Recognition of a helical site on ClpS by a nanobody

The site on the ATP-dependent Clp protease adapter protein ClpS from Nitrospirota posed a problem of mixed chemistry. Its helices presented methionine, valine and leucine beside charged side chains and histidines, so a binder had to cover nonpolar surface while accommodating the polar groups nearby.

Target sequence: MTPLLLPDTRIESREDSQIEQIPLYKIIFLNDDVTTMDFVVKILILVFKREKMTAVRLMLDVHHNGSAVVDVMPLEQAEFRQQQTHSMARKAGYPLRCIIEPA

Starting nanobody (VHH): QVQLVETGGGLVQPGGSLRLSCTASGFTGSIIFATWYRQAPGKQRELVAVIMGIDGEPNYTDSVRGRFTISRDNTKNMVYLQMNSLKPEDTAVYYCNVVGNKSWGQGTQVTVSS

Structure prediction before any mutation:
Amino acid sequence: MTPLLLPDTRIESREDSQIEQIPLYKIIFLNDDVTTMDFVVKILILVFKREKMTAVRLMLDVHHNGSAVVDVMPLEQAEFRQQQTHSMARKAGYPLRCIIEPA
Amino acid sequence: QVQLVETGGGLVQPGGSLRLSCTASGFTGSIIFATWYRQAPGKQRELVAVIMGIDGEPNYTDSVRGRFTISRDNTKNMVYLQMNSLKPEDTAVYYCNVVGNKSWGQGTQVTVSS
């Protein structure tokens, strides 16, 4: 009977708290006088996966304060969501902008 | 300039009810977007309820859902907040905001206390 030799493919997981060195970036929506409130809420729900009441609160923060941080994520993800936001806004005829800054 | 006047606050026992009113003046047109905020002592102003869109769909924070009802009357440029089953943690100054106005009214004090 041939002994069964099993490879050790078990990958030990480590606590993520010791590996949290991935830089995070803020996504900041900028207020403008053309983009509608309904459209901003739609973007926050569809692109940023925000619950509706949170999306409304963030939209109102942008309106009242001129800008607001709407999410935080790694750079590549932030750039992807920024491009989605700008593309959807321009297709709808809106000048909506969001910017990315280190957290 | 849009001016906002909140009324209807007062002192009420736990379990009681109040109806807040918001009169918006200084503009023409319909209220498509209206909100109520509150600010408790030592805390930041927080969104409580919103009504938005042509069909007037309301939405609420979890702490007031089922107890508070936002409504509007576009024939009078009025917004209302019916508050039922009031709790001590509802104690705050309540502010309305309409049409995204950047200025605030004086608010109306709601105090829930035995």

Residues were numbered sequentially along each chain, not by an antibody convention. All structures and outcomes were computed by a predictive model rather than measured. Each trial was made on the best design so far, called the reference, and compared with it.

1. The mutations p.Val50Ile and p.Gly100His altered the binder's CDR2 and CDR3. Val50 had rested against target Met53 and Val56, and the Gly100 backbone had hydrogen-bonded to target His63. When introduced together, they greatly impaired predicted binding and were discarded. No reliable complex emerged. Either larger side chain might have crowded the interface, but their effects could not be separated.

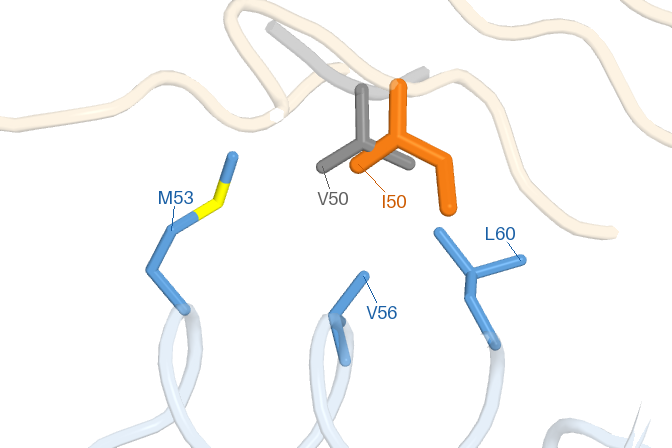
The p.Val50Ile mutation near target Met53, Val56 and Leu60, with the old side chain gray, the new one orange and target residues blue. Only one of the repeated predictions is pictured each time, with dashes for its possible hydrogen bonds; the text follows the consensus of the predictions, so the two can differ.

2. Next, p.Val50Glu was paired with p.Asn97Phe in CDR3, where Asn97 had only grazed target His64. The modelled comparison gave a large advantage to the reference, which stayed. The variant's placement was uncertain. Burying a carboxylate against target Met53 and Val56 would plausibly have been costly, although the phenylalanine might also have contributed.

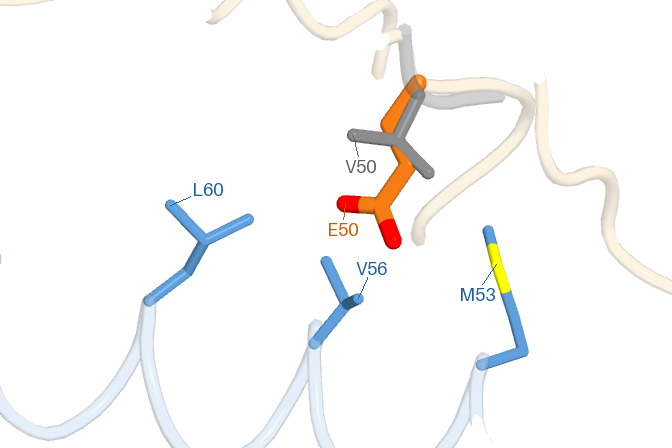
The p.Val50Glu mutation near target Met53, Val56 and Leu60, with the variant laid onto the earlier design's pose.

3. Alone, p.Gly100Leu added a side chain at the residue whose backbone had bonded to target His63. Prediction placed it about level with the reference, and it was not retained. Leu100 only brushed His63, while binder Val99 gained contact with target Met37. The new packing may have offset the lost hydrogen bond.

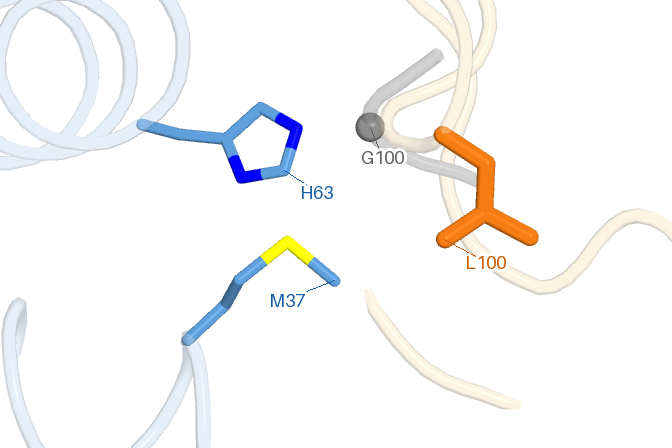
The p.Gly100Leu mutation with target Met37 and His63.

4. The mutation p.Gly100Glu put an acid in place of the same His63-bonded glycine. In this variant, the predicted interaction was roughly preserved, and the reference stood. Glu100 also made only marginal contact with target His63. Tolerance of both leucine and glutamate suggested that this position had room and that its original hydrogen bond was dispensable.

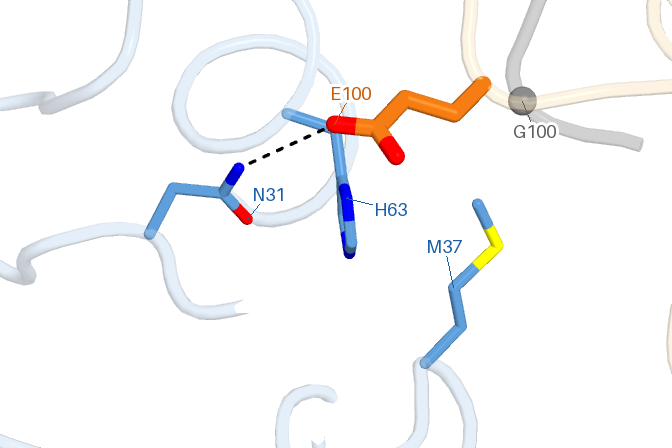
The p.Gly100Glu mutation with target Asn31, Met37 and His63.

5. With p.Asn97Asp, the binder amide that had grazed target His64 became a carboxylate. Grafting it onto the reference left the modelled grip essentially unchanged, so it was set aside. Asp97 formed a hydrogen bond to His64, but the cost of stripping water from a charged group may have cancelled the benefit.

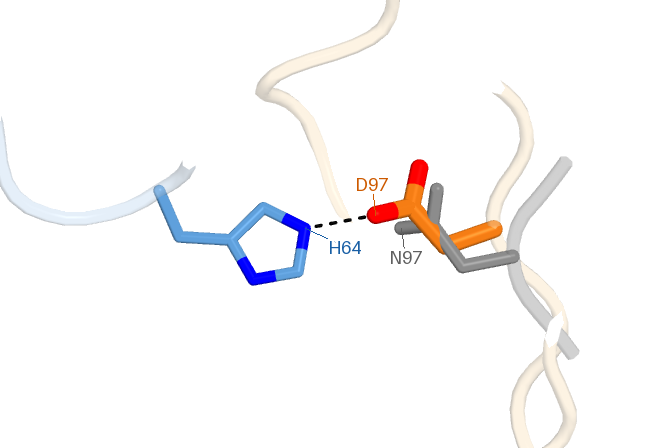
The p.Asn97Asp mutation with target His64.

6. The pair p.Met52Gly and p.Asn97Val removed a CDR2 side chain that had lain against target Asp38 and replaced the amide near target His64. Their predicted effect was to weaken binding severely, and both were dropped. The model found no dependable arrangement. Lost methionine packing and a more flexible loop offered one explanation, but the valine could not be excluded.

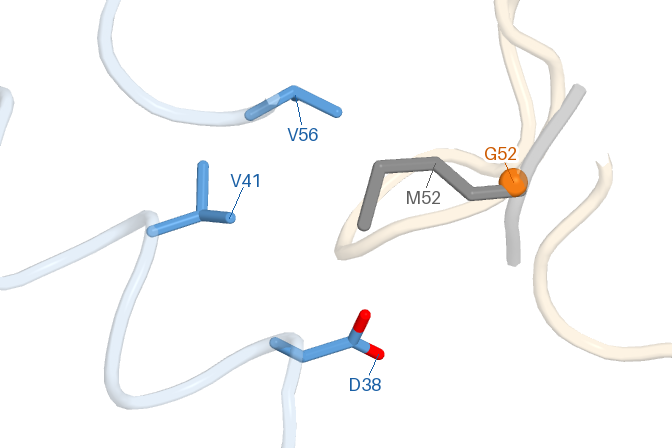
The p.Met52Gly mutation with target Asp38, Val41 and Val56.

7. The mutations p.Asn59Ile and p.Gly100Ala replaced a CDR2 asparagine touching target Met53 and the glycine bonded to target His63. Once introduced, they greatly improved predicted binding, and the variant became the reference. Ile59 packed against target Lys52 as well as Met53, and the Ala100 backbone bonded to His64 instead. Framework Leu47 lost contact with target Arg57 and Leu60. Isoleucine probably suited the methionine and the lysine's hydrocarbon stem, though this trial could not divide the credit.

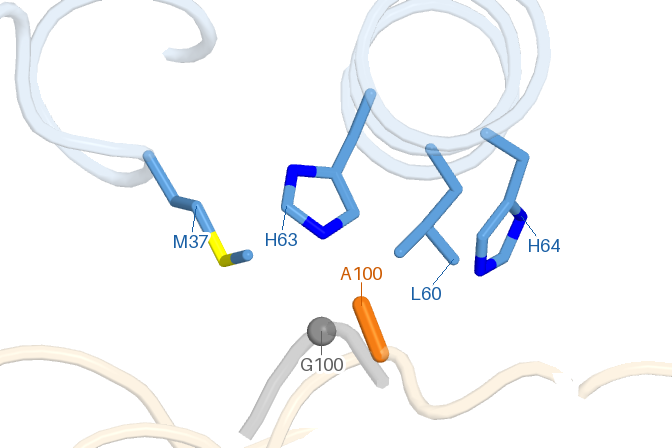
The p.Gly100Ala mutation with target Met37, Leu60, His63 and His64.

8. In CDR2, p.Gly53Lys accompanied p.Ile59Val. Gly53 had made no consistent target contact, whereas Ile59 had covered target Lys52 and Met53. The computed advantage lay with the reference, which was kept. Binder Lys53 merely grazed target Asp38, without a salt bridge, and Val59 kept both of isoleucine's partners. The smaller valine may have buried less surface, or the lysine may have disturbed the loop.

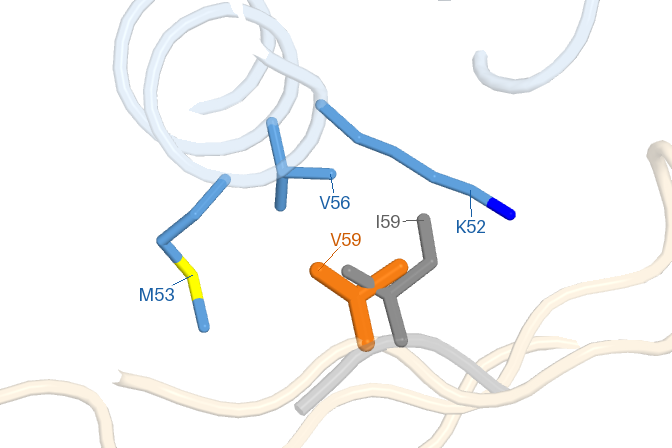
The p.Ile59Val mutation with target Lys52, Met53 and Val56.

9. The mutations p.Ile32Tyr in CDR1 and p.Gly53Pro in CDR2 replaced two residues lacking persistent target contacts. Modelling placed the variant above the reference, and both were carried forward. Tyr32 still made no lasting contact, but Pro53 and binder Met52 now packed against target Met37. Binder Ile54 gained contact with target Thr36 and a backbone hydrogen bond to Asp38. Proline may have held the loop in a suitable shape, although an indirect contribution from tyrosine remained possible.

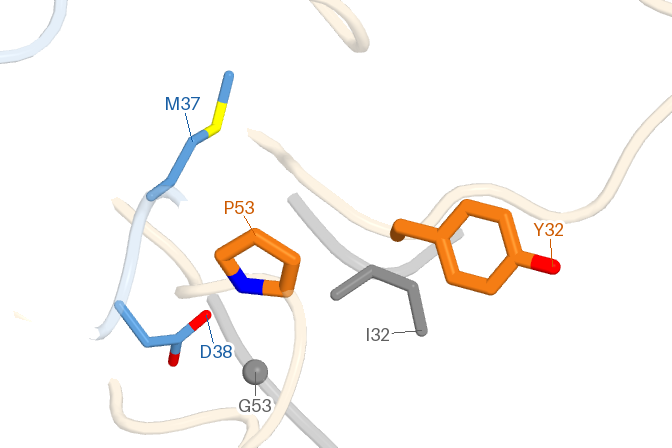
The p.Gly53Pro and p.Ile32Tyr mutations with target Met37 and Asp38.

10. Two hydrophobic residues were reduced by p.Phe33Val and p.Ile54Thr. Phe33, in CDR1, had covered target Met37 and Leu60, while Ile54 had touched target Thr36 and Asp38 and bonded to the latter. In this variant the predicted interaction was weakened, and neither was kept. Both new residues made only glancing contacts, the hydrogen bond disappeared, and neighboring packing rearranged. Either smaller side chain might have left the interface underfilled.

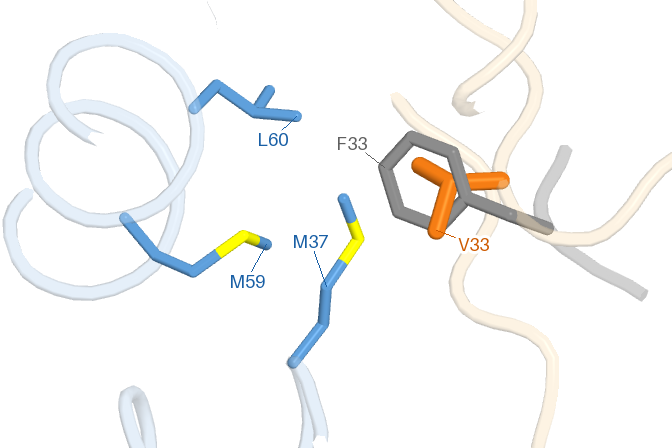
The p.Phe33Val mutation with target Met37, Met59 and Leu60.

11. The mutations p.Ile54Met and p.Lys102Asp changed the residue beside target Thr36 and Asp38, and a CDR3 lysine lying against target His64. Grafting them onto the reference left its predicted grip much the same, and they were not adopted. Met54 retained the packing and backbone bond with Asp38, while Asp102 hydrogen-bonded to His64. Both positions appeared tolerant, unless opposing effects had cancelled.

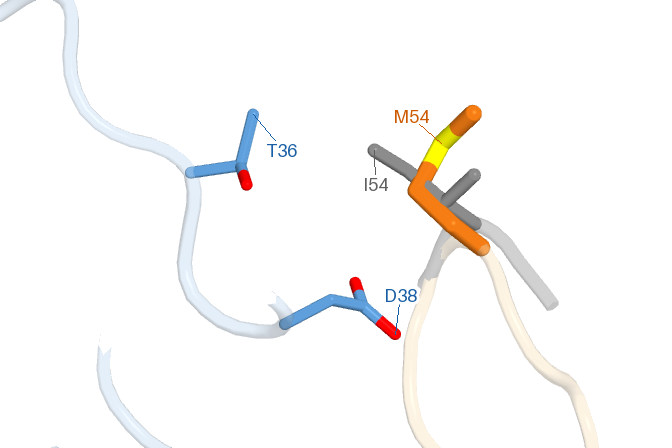
The p.Ile54Met mutation with target Thr36 and Asp38.

12. Two acids entered with p.Phe33Asp and p.Pro53Glu. Both old residues had touched target Met37, and Phe33 had also met target Leu60. The computed effect was to weaken binding drastically, leaving the reference in place. No credible binding geometry was obtained. Charges probably suited this nonpolar patch poorly, and target Asp38 may have repelled them, but neither mutation was isolated.

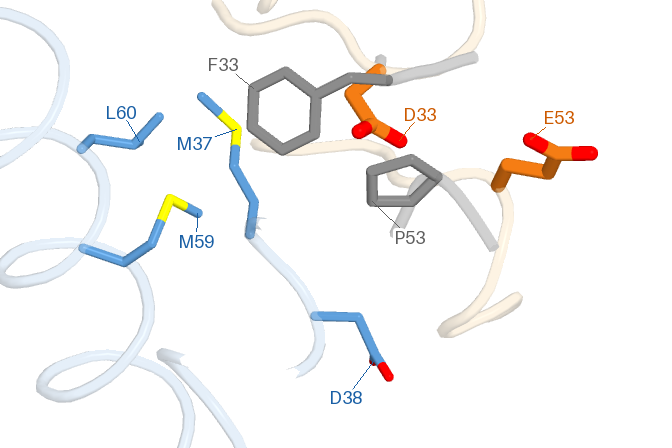
The p.Phe33Asp and p.Pro53Glu mutations with target Met37, Asp38, Met59 and Leu60.

13. The single mutation p.Phe33Tyr added a hydroxyl to the ring covering target Met37 and Leu60. When introduced, it sharply impaired predicted binding and was rejected. Tyr33 kept both partners, but its neighbors shifted: binder Val50 lost target Met53, Leu47 exchanged target Val56 for Leu60, and Met52 exchanged target Met37 for Val56. The hydroxyl probably fitted badly in a close, nonpolar space.

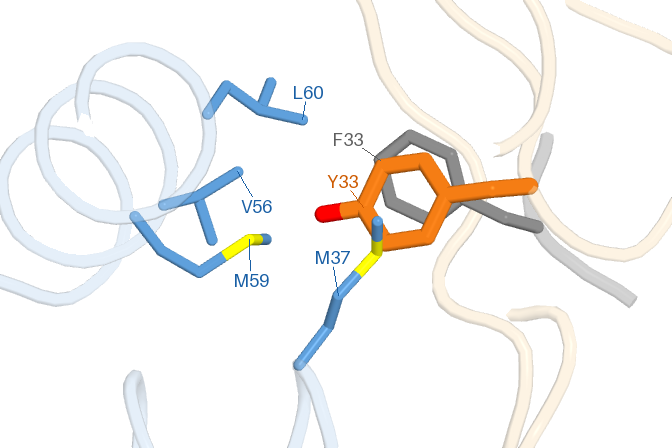
The p.Phe33Tyr mutation with target Met37, Val56, Met59 and Leu60.

14. In CDR3, p.Val99Asn replaced a residue that had no stable target contact in the reference. The predicted advantage went to the variant, which became the new reference. Asn99 made no regular contact either, so direct interactions did not explain the gain. Binder Asp55 was no longer close to target Asp38, possibly easing repulsion, while Ile54 lost target Thr36 and Ala100 lost its packing against target His63.

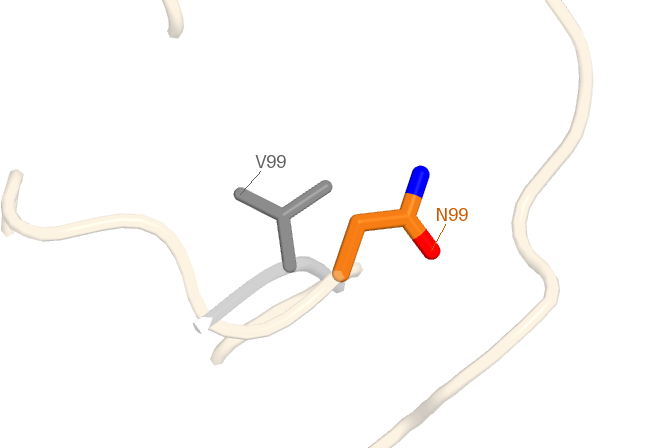
The p.Val99Asn mutation, with no target residue close enough to be drawn.

15. The mutation p.Val50Trp placed an indole where valine had met target Met53 and Val56. Prediction put it far below the reference, and it was abandoned. The complex could not be modelled with confidence. Tryptophan was probably too bulky for the space, a reading consistent with the earlier paired trials of isoleucine and glutamate, both also larger than valine.

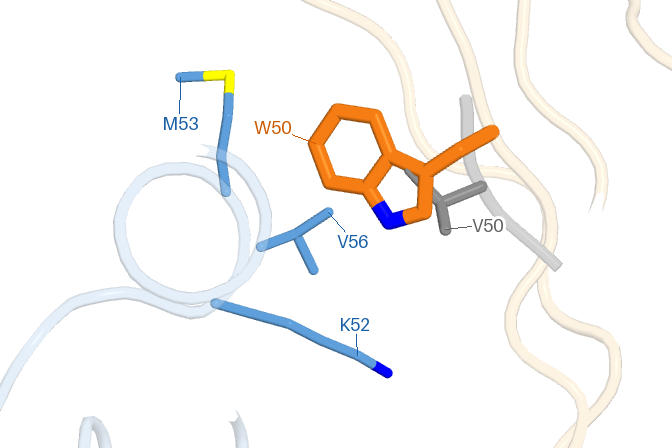
The p.Val50Trp mutation with target Lys52, Met53 and Val56.

16. The reversion p.Pro53Gly removed the binder ring that had rested on target Met37, leaving Tyr32 in place. In this variant the modelled interaction was weakened, so proline stayed. Gly53 had no sustained contact, and binder Met52 lost target Met37 and Asp38. New contacts from binder Phe33 and Ala100 evidently did not compensate. This isolated a contribution from proline, probably through both packing and loop restraint.

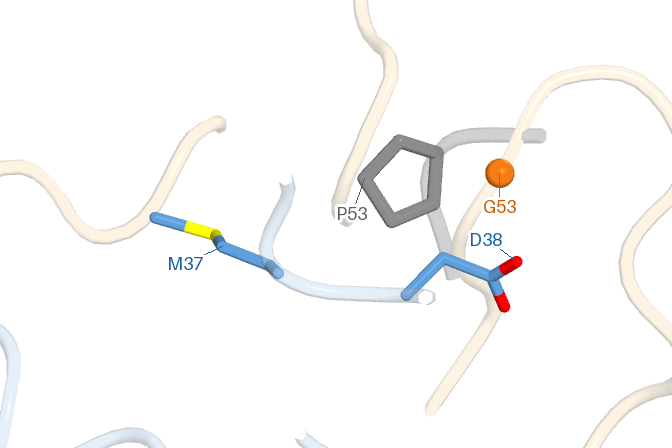
The p.Pro53Gly mutation with target Met37 and Asp38.

17. The reversion p.Ile59Asn restored an amide where isoleucine had packed against target Lys52 and Met53. Grafting it onto the reference greatly loosened the predicted grip, and isoleucine was retained. Asn59 touched the same two residues, but binder Met52 and Pro53 both lost target Met37, despite gains by Leu47 and Ala100. A nonpolar side chain here apparently helped seat the whole of CDR2, supporting a substantial role for isoleucine in trial 7.

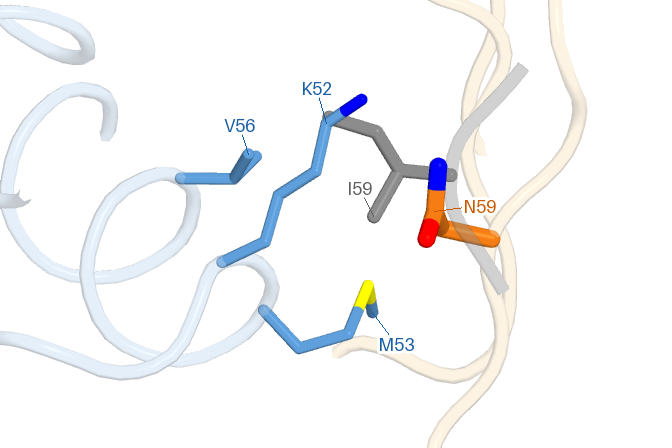
The p.Ile59Asn mutation with target Lys52, Met53 and Val56.

The best design came from trial 14 and carried p.Ile32Tyr, p.Gly53Pro, p.Asn59Ile, p.Val99Asn and p.Gly100Ala. Its interface was modelled confidently, and its predicted binding was far better than that of the starting nanobody.

Final sequence: QVQLVETGGGLVQPGGSLRLSCTASGFTGSIYFATWYRQAPGKQRELVAVIMPIDGEPIYTDSVRGRFTISRDNTKNMVYLQMNSLKPEDTAVYYCNVNANKSWGQGTQVTVSS

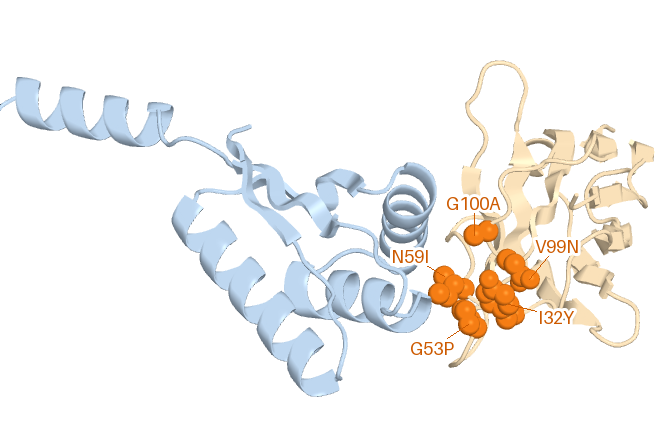
The whole final complex, with the target pale blue, the binder pale orange and side chains that differ from the start shown as orange spheres.

The predictions favored closely fitted nonpolar side chains over the target's helices. These were phenylalanine at binder position 33 against target Met37, Met59 and Leu60, a small valine at 50 against Met53 and Val56, proline at 53 against Met37, and isoleucine at 59 against Lys52 and Met53. Binder Leu47 and Met52 completed this surface, though neither was tested alone. Backbone hydrogen bonds joined binder Ile54 to target Asp38 and Ala100 to His64. Asparagine was favored over valine at binder position 99, apparently indirectly, while the separate value of Tyr32 and Ala100 remained unknown.

The predictions argued against a hydroxyl at binder position 33, great bulk at 50, glycine at 53 and an amide at 59. Acids on the nonpolar patch were also disfavored, though only in paired trials, and new side-chain hydrogen bonds to target His64 brought no evident predicted gain.